Designing a minibinder against a DUF4402 domain-containing protein

The binder covers a patch of the target, a DUF4402 domain-containing protein, formed mainly by two beta strands and the short loop between them. The patch is rich in glycine, alanine and other nonpolar residues. One strand offers its backbone for hydrogen bonding, and several charged side chains lie nearby.

Target sequence: MRETFYKGAQGNLSLHVASVMLAGLGVGASVTLSEQLPIGTQITGVRVLNDALGADSEITIRLSDKDNSKTSLIEVDTVSSGSTVVPVKPVYIGDNGPSDLELLSSGAGAATGEVTVQLEYRFKGY

Starting binder, 93 residues: SKKYELELTVSKKASDKEWQEVEDRIYDFMRQFIKDEKIVKENAKGWTNMIKANRRAKLTLENIPDRFVLVEVKEYDPDKGESTIVLTIEDLN

Modelled complex:
Amino acid sequence: MRETFYKGAQGNLSLHVASVMLAGLGVGASVTLSEQLPIGTQITGVRVLNDALGADSEITIRLSDKDNSKTSLIEVDTVSSGSTVVPVKPVYIGDNGPSDLELLSSGAGAATGEVTVQLEYRFKGY
Amino acid sequence: SKKYELELTVSKKASDKEWQEVEDRIYDFMRQFIKDEKIVKENAKGWTNMIKANRRAKLTLENIPDRFVLVEVKEYDPDKGESTIVLTIEDLN
């Protein structure tokens, strides 16, 4: 799954959208939603739109750097369909290179159904 | 750390039987390194379904002691209508 990530030359507030169809994503497994979100990105908001993904399901949307260090952005109970936005301190992608955007099946049950993630961000110039 | 790799090719037009063969190959490979049969069976099926549904996928599994597992569709060849799937298991001990 790949979408082009816009880098606003003037730090425009932007929206990045990534979707995935989960088909029995097992507990503790993850899928990459977007690769190589660039250095200089400041994430200021996250929305998750999910189908009901199954009994006991939960997902975590997170960043993963080149060393597999993870930064959690949002955790969502996905037993029921929904749209979830949480207050998130701004997250900056910078010191350890680009980061992948990942979805982790973090609950106690496998996850099946569609998930769309909307990242609100700005690209901060140096 | 030591890495082990399985490489598979699968047609975009693969039959259900051919997809079952992909799942069986992934299962057999993982069972060489992961003793918990339930985890291996569940993930071989789930990863195969995820690859089938999403055309491009990069999937990891981190809840296996002493193992990091990555499954990736590395390449789609439009002339042949085929994808290359690479499963890597890294021994973290």

All structures and effects on binding described here are inferred by computation, and none is measured.

At the start, the binder's second strand runs antiparallel to a target strand, pairing the backbones of binder K58, T60 and E62 with target T32, S30 and G28. The binder's second helix sets N49 and M50 against the neighbouring nonpolar surface. Each mutant is made from the baseline, the best design so far, and compared with it. Its substitutions are kept only if it ranks higher.

Binder E62 forms salt bridges with target R62 and K70, while binder N63 only grazes target G28. What does E62R+N63L do?

Result: The mutant ranks lower than the baseline and has no reliable binding pose. Arginine beside two positive target residues may turn attraction into repulsion, although the effect of the leucine cannot be separated out.

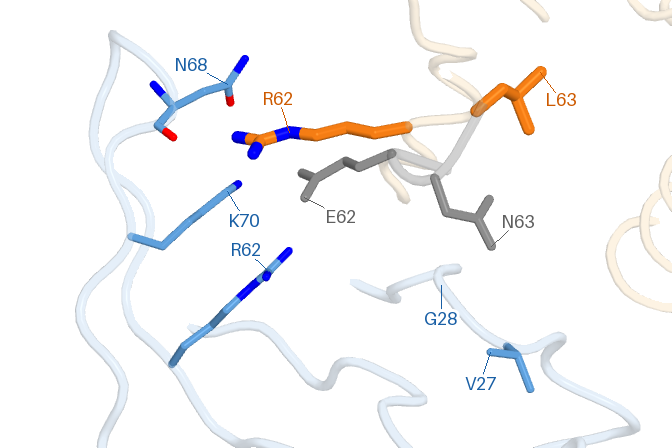
E62R+N63L on the baseline pose, with old side chains gray, new ones orange, and target residues, including G28, R62 and K70, blue. Each close-up shows one of several predicted models, with close polar atoms joined by dashes; some don't hold up in repeat predictions, and the text doesn't count them.

Binder G46, in the second helix, lightly brushes target A23 and G24. How does G46S+E62R fare, with the same charge reversal at the salt-bridging glutamate?

Result: This pair is expected to reduce affinity, and the binder's placement is uncertain. Serine may crowd a close approach of the helix, or the loss of the glutamate's salt bridges may be responsible.

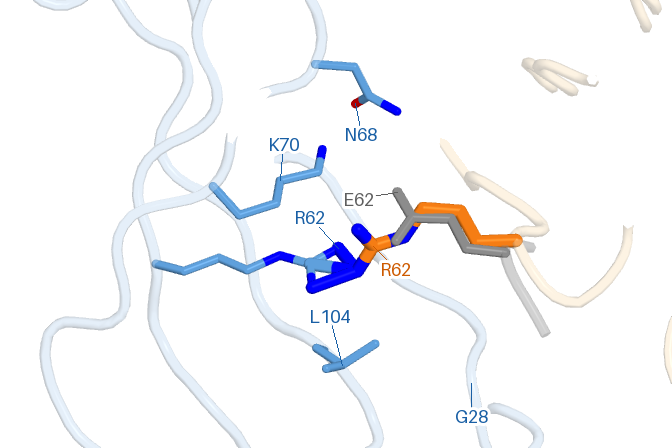
E62R near target G28, R62, N68 and K70.

Binder R56 is a loop residue with no lasting target contact, and L61 in the second strand rests against target G28 and A29. What follows from R56F+L61F?

Result: It scores below the baseline, with no dependable model of the complex. A rigid phenyl ring may fit less easily than leucine against the target strand, though the loop substitution could also contribute.

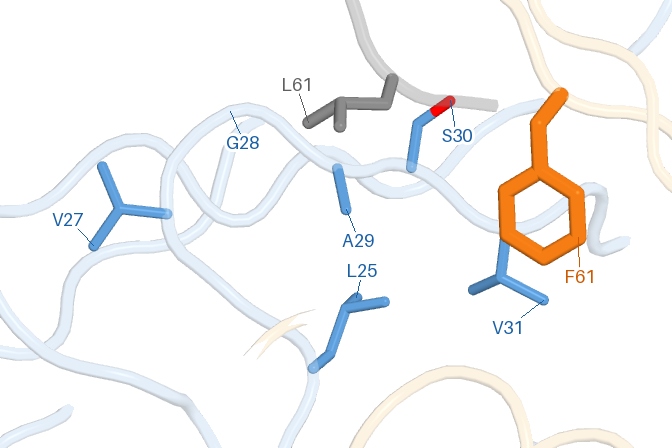
L61F on the baseline pose, beside target G28, A29 and V31.

In the binder's second helix, M50 nestles among target L22, A23 and V31, and A53 just reaches target M21 and A23. What is the effect of M50Q+A53F?

Result: The mutant is expected to be a weaker binder, and its pose is unresolved. Glutamine brings a polar amide to a nonpolar patch, and phenylalanine needs much more room than alanine. Either could disturb the helix's seating.

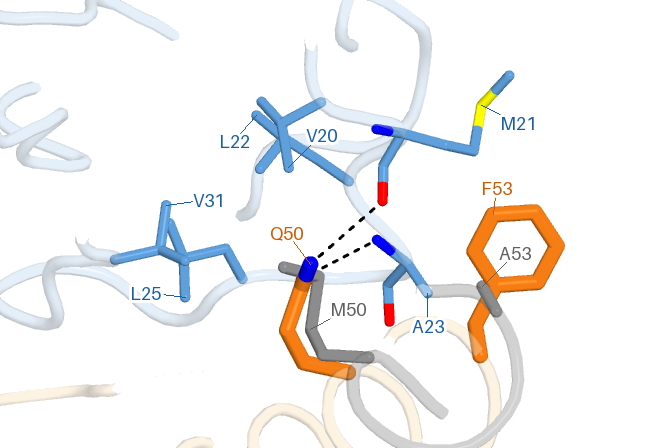
M50Q+A53F with target M21, L22, A23 and V31.

Binder G46 skims target A23 and G24, and binder F68, in the third strand, has marginal contact with target N68. Where does G46N+F68G rank?

Result: Lower than the baseline, and without a trustworthy pose. Asparagine may be too large for position 46, while trading an aromatic strand residue for glycine may loosen the binder's own fold.

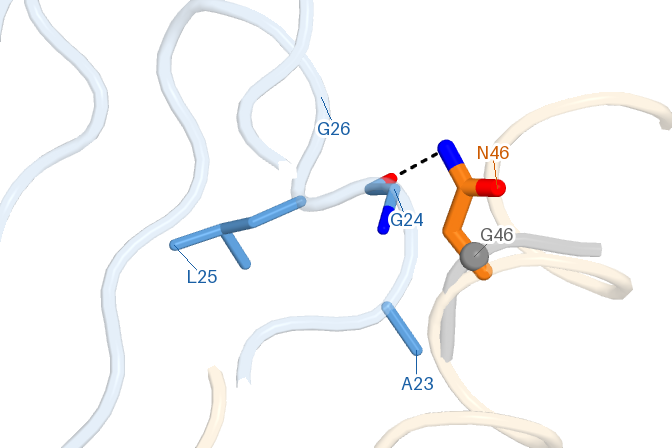
G46N beside target A23, G24, L25 and G26.

Besides its salt bridges and its backbone bond to target G28, binder E62 lies near the like charge of target E102. Binder P65, further along the strand, makes no regular target contact. What happens with E62R+P65V?

Result: The pair is expected to enhance affinity greatly, and this mutant becomes the baseline. The strand pairing slides by two residues, so binder R62 bonds to the backbone of target S30, and binder T60 to that of T32. Binder L61 now meets target V31, and binder N54 leans on target M21. Binder K58 gives up its contacts with target T32 and D100.

V65 stays clear of the target, and the new arginine lies near positive target K70, so simple charge matching does not explain the gain. Removing proline may free the strand to adopt the new register. E62R appears in two lower-ranking mutants, which points to P65V or the combination, but neither substitution is tested alone.

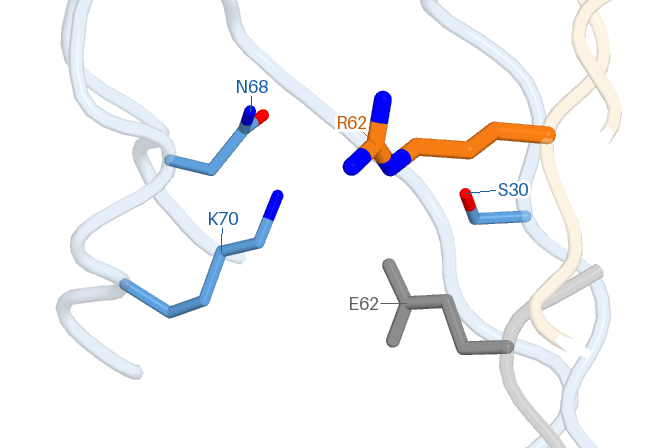
E62R with target S30, N68 and K70, the old binder laid onto the new pose.

Binder N49 lies against target A23, and binder T60 now pairs with target T32. How does N49M+T60M compare?

Result: It ranks far lower, and no convincing pose emerges. Threonine's branched side chain favors an extended backbone, so methionine may support the pairing less well. The longer side chain at 49 might also crowd the surface.

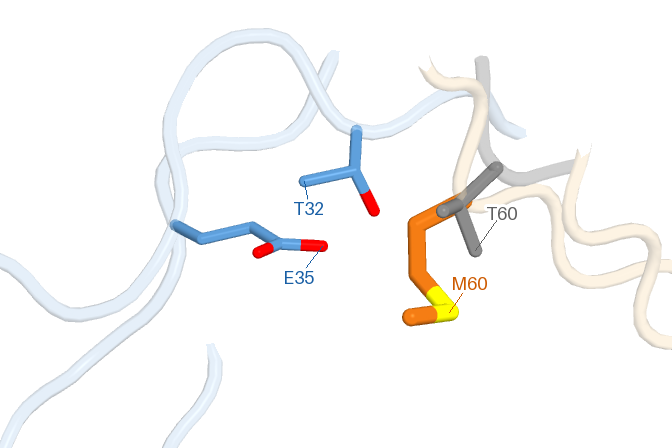
T60M on the baseline pose, near target T32 and E35.

Binder N54, in the loop after the second helix, touches target M21 and hydrogen-bonds to its backbone. What does N54L do by itself?

Result: A large drop in affinity is predicted, and the binder cannot be placed reliably. Leucine is similar in size to asparagine, but its side chain cannot hydrogen-bond, which suggests that the amide anchors this end of the interface.

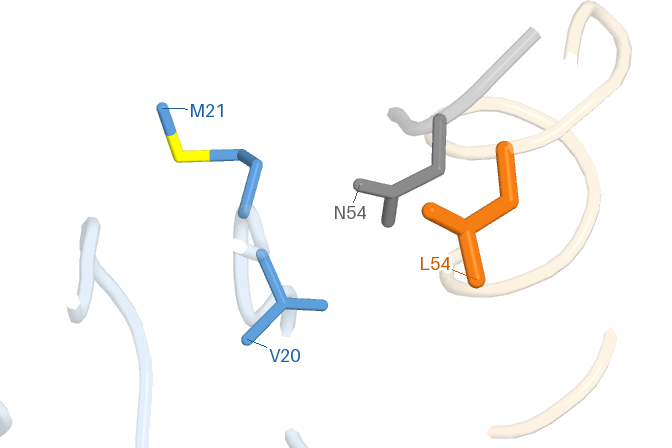
N54L on the baseline pose, beside target V20 and M21.

Binder M50 now contacts target L25 as well as L22, A23 and V31, while binder R62 pairs with target S30. What comes of M50W+R62H?

Result: The mutant scores far below the baseline, with its pose in doubt. Tryptophan may be too bulky for a space that flexible methionine fills, although histidine could share the responsibility.

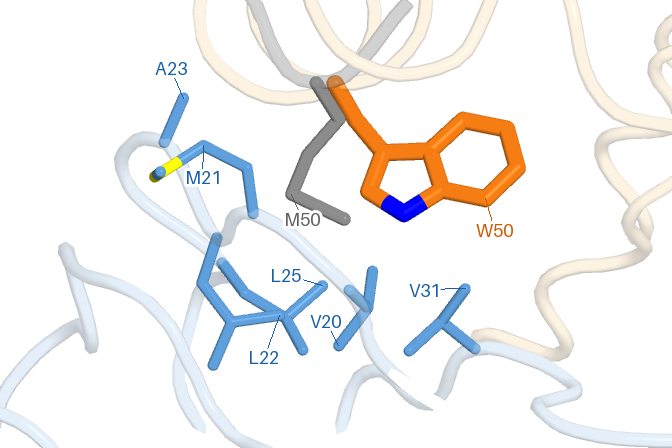
M50W on the baseline pose, among target L22, A23, L25 and V31.

In this baseline, binder A53 sits against target M21, and binder N63 against target A29. What is expected of A53I+N63Y?

Result: It is expected to be a much weaker binder and lacks a well-defined pose. Both substitutions add bulk at existing contacts, so either might hold the two surfaces apart.

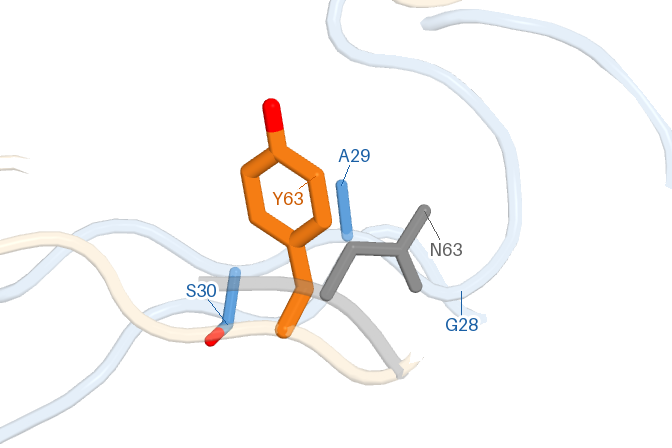
N63Y on the baseline pose, beside target G28, A29 and S30.

Binder T60 and R62 bond to the backbone of target T32 and S30, with the arginine near target K70. How does T60I+R62E, which restores the original glutamate, turn out?

Result: It ranks far lower, with no credible bound arrangement. Glutamate might seem suited to the nearby lysine, but target E102 could repel it. Losing the threonine hydroxyl is another possible cost.

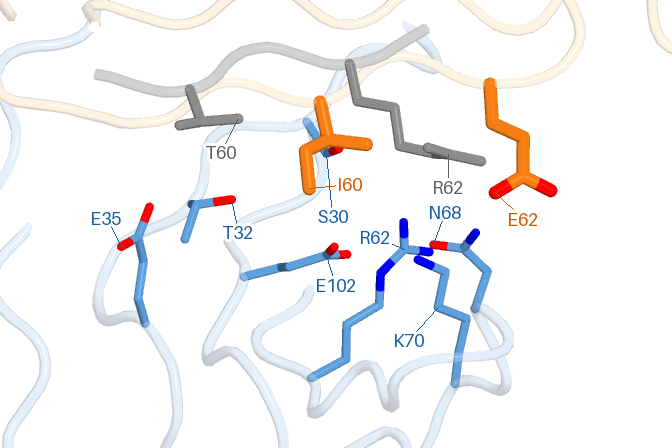
T60I+R62E on the baseline pose, with target S30, T32, K70 and E102.

Binder L59 contacts target V31 from the same strand on which R62 pairs with target S30. What if both are shortened, in L59V+R62A?

Result: This is expected to reduce affinity sharply, and the pose becomes uncertain. Valine may fall short of the target, and alanine, though able to make the same backbone bond, is less inclined to form a strand.

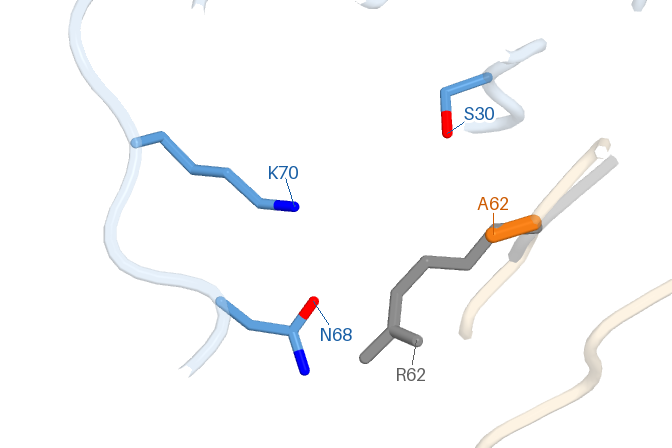
R62A on the baseline pose, near target S30, N68 and K70.

Binder V73 lies in the third strand and has no persistent contact with the target. What does V73R change?

Result: The mutant scores far below the baseline. Arginine does not engage the target either, yet the pose shifts: binder N49 loses target A23, and binder M50 loses L25 and V31. A long, charged side chain may disturb the internal packing that positions the helix.

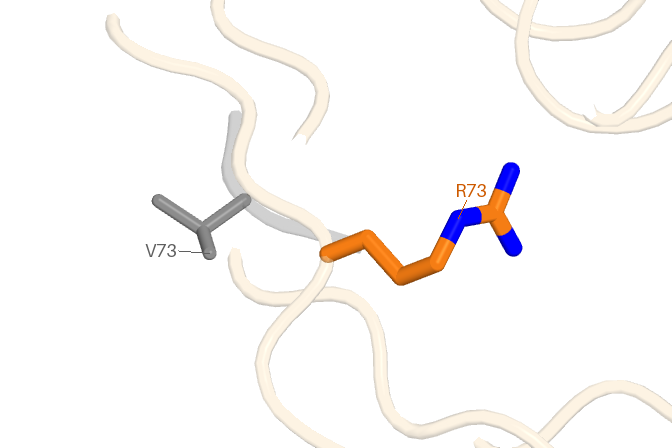
V73R, the old binder laid onto the new pose, with no target residue near enough to draw.

Binder L59 presses against target V31. How does the single substitution L59F fare?

Result: Much weaker binding is expected. Phenylalanine still touches V31, but binder M50 loses its contacts with target L25 and V31. The ring probably displaces the methionine, preserving one contact at a neighbour's expense. Together with the valine mutant, this suggests that leucine is a good size here.

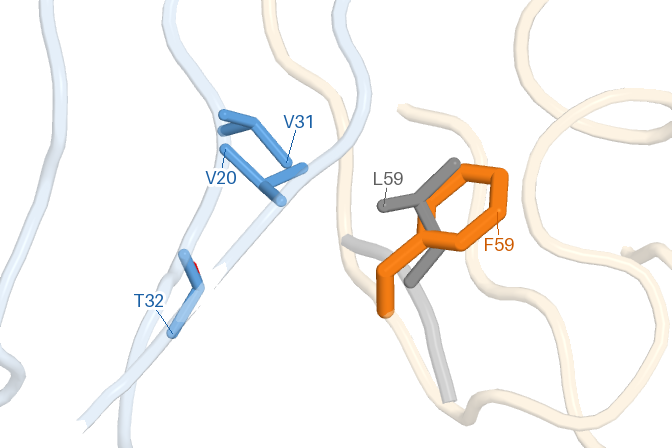
L59F with target V20, V31 and T32.

Binder N63, in the second strand, rests on target A29. What is the outcome of N63I?

Result: It is expected to enhance affinity and joins the baseline. Isoleucine covers both target G28 and A29, and binder E42 gains a contact with target G26. A branched, strand-favoring hydrophobic residue plausibly suits these small nonpolar neighbours. Leucine and tyrosine appear here only alongside other substitutions, so their lower ranks do not show that isoleucine is the sole option.

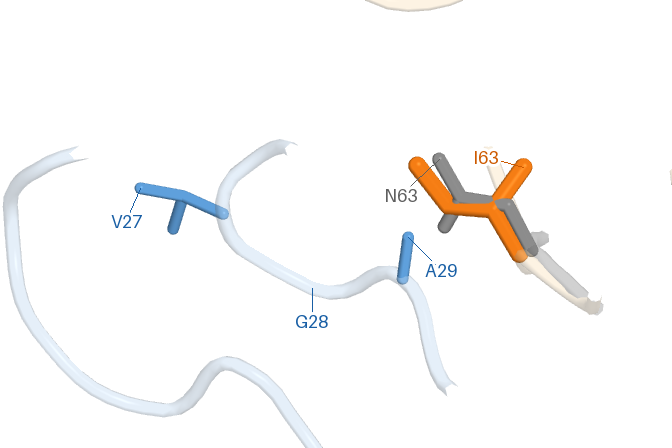
N63I beside target V27, G28 and A29.

Binder E42, in the second helix, now touches G26 in the target's loop. Where does E42V land?

Result: It ranks far lower than the baseline. Valine keeps no regular contact with the target. It is shorter than glutamate and less comfortable in a helix, so lost reach or a less stable helix could explain the drop.

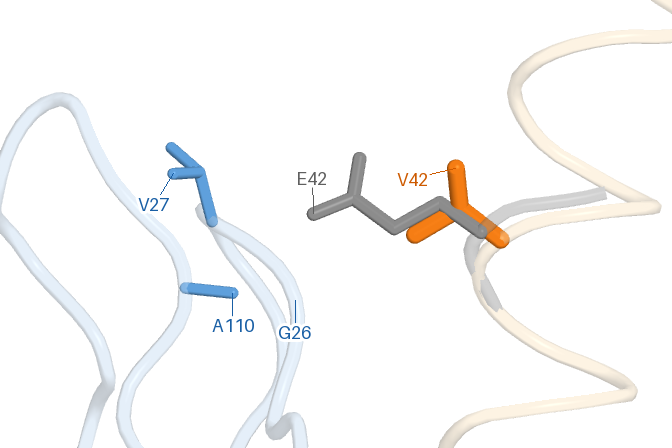
E42V near target G26, V27 and A110.

Binder G46 still makes only glancing contact with target A23 and G24, and binder R62 still pairs with target S30. What does G46N+R62P do?

Result: Predicted affinity falls steeply, and no clear pose is found. Proline lacks the backbone amide hydrogen used in strand pairing, making it a likely cause. Crowding by asparagine may add to the effect.

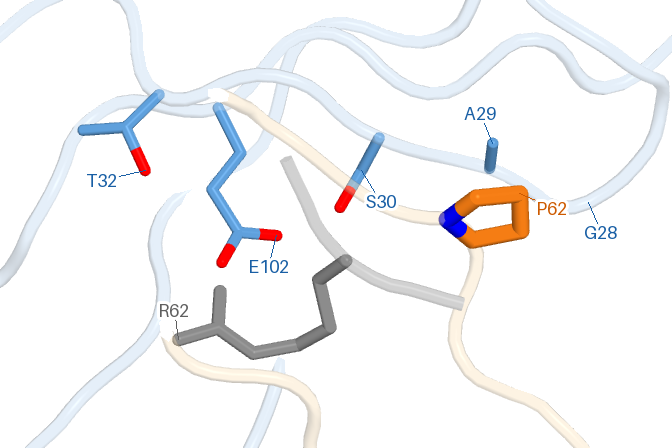
R62P on the baseline pose, with target A29, S30 and E102.

Neither A57, in a binder loop, nor V71, in its third strand, is in sustained contact with the target. How does A57D+V71T compare?

Result: The mutant scores above the baseline and replaces it. Neither new residue engages the target, so the contacts do not explain the gain. An effect on the binder's own conformation is possible, but cannot be assigned to either substitution.

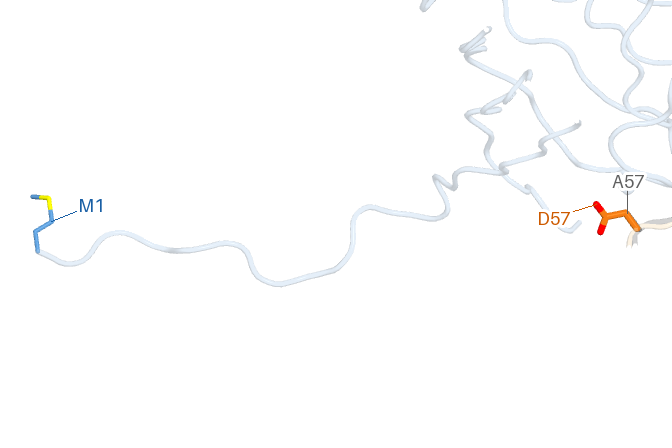
A57D with target M1.

Binder W47, in the second helix, brushes target A29, and binder N54 hydrogen-bonds to the backbone of target M21. What follows from W47T+N54Y?

Result: The mutant is expected to be a far weaker binder, with an unreliable pose. Tyrosine probably cannot reproduce asparagine's bond, in keeping with N54L, and removing tryptophan may also leave a gap within the binder.

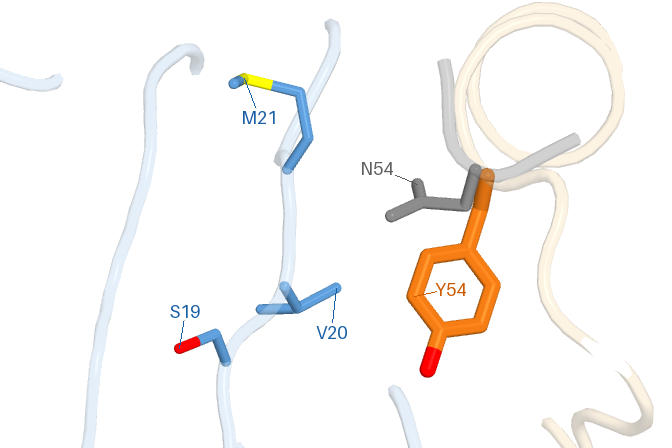
N54Y on the baseline pose, near target S19, V20 and M21.

The best design overall carries A57D+E62R+N63I+P65V+V71T. It ranks far higher than the starting binder, and its interface is predicted with confidence.

Final binder: SKKYELELTVSKKASDKEWQEVEDRIYDFMRQFIKDEKIVKENAKGWTNMIKANRRDKLTLRIIVDRFVLTEVKEYDPDKGESTIVLTIEDLN

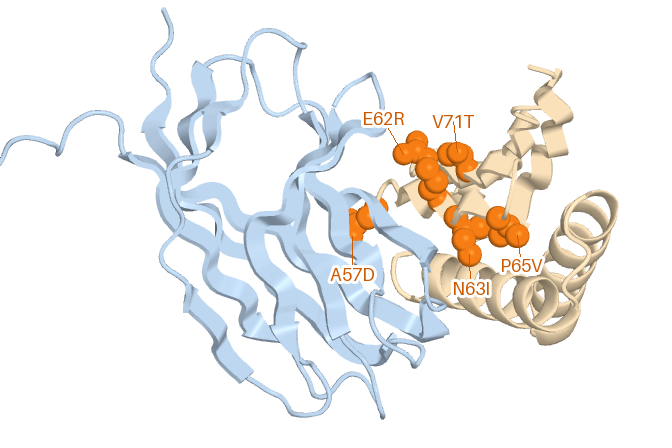
The final complex, with the target pale blue, the binder pale orange, and side chains that differ from the start as orange spheres.

Against this target, the predictions favor a paired strand with closely fitted nonpolar packing beside it. Binder T60 and R62 bond to the backbone of target T32 and S30, in the register that arrives with E62R+P65V. Aliphatic side chains suit the positions around them: leucine at 59, L61 against target V31, and I63 over target G28 and A29. Positive binder residues K58 and R62 form salt bridges with target E35 and E102, although the arginine remains close to target K70.

On the binder's helix, the predictions favor flexible, hydrophobic M50 among target L22, A23, L25 and V31, flanked by N49 on target A23 and small A53 on target M21. They also favor glutamate at 42 to reach target G26, and the amide of loop residue N54 to bond to the backbone of target M21.

Single substitutions argue against phenylalanine at binder position 59, leucine at 54, valine at 42 and arginine at 73, even though the last lies outside the interface. Paired substitutions suggest, less firmly, keeping binder positions 46 and 53 small, avoiding polar or very bulky residues at 50, and keeping proline out of the pairing strand.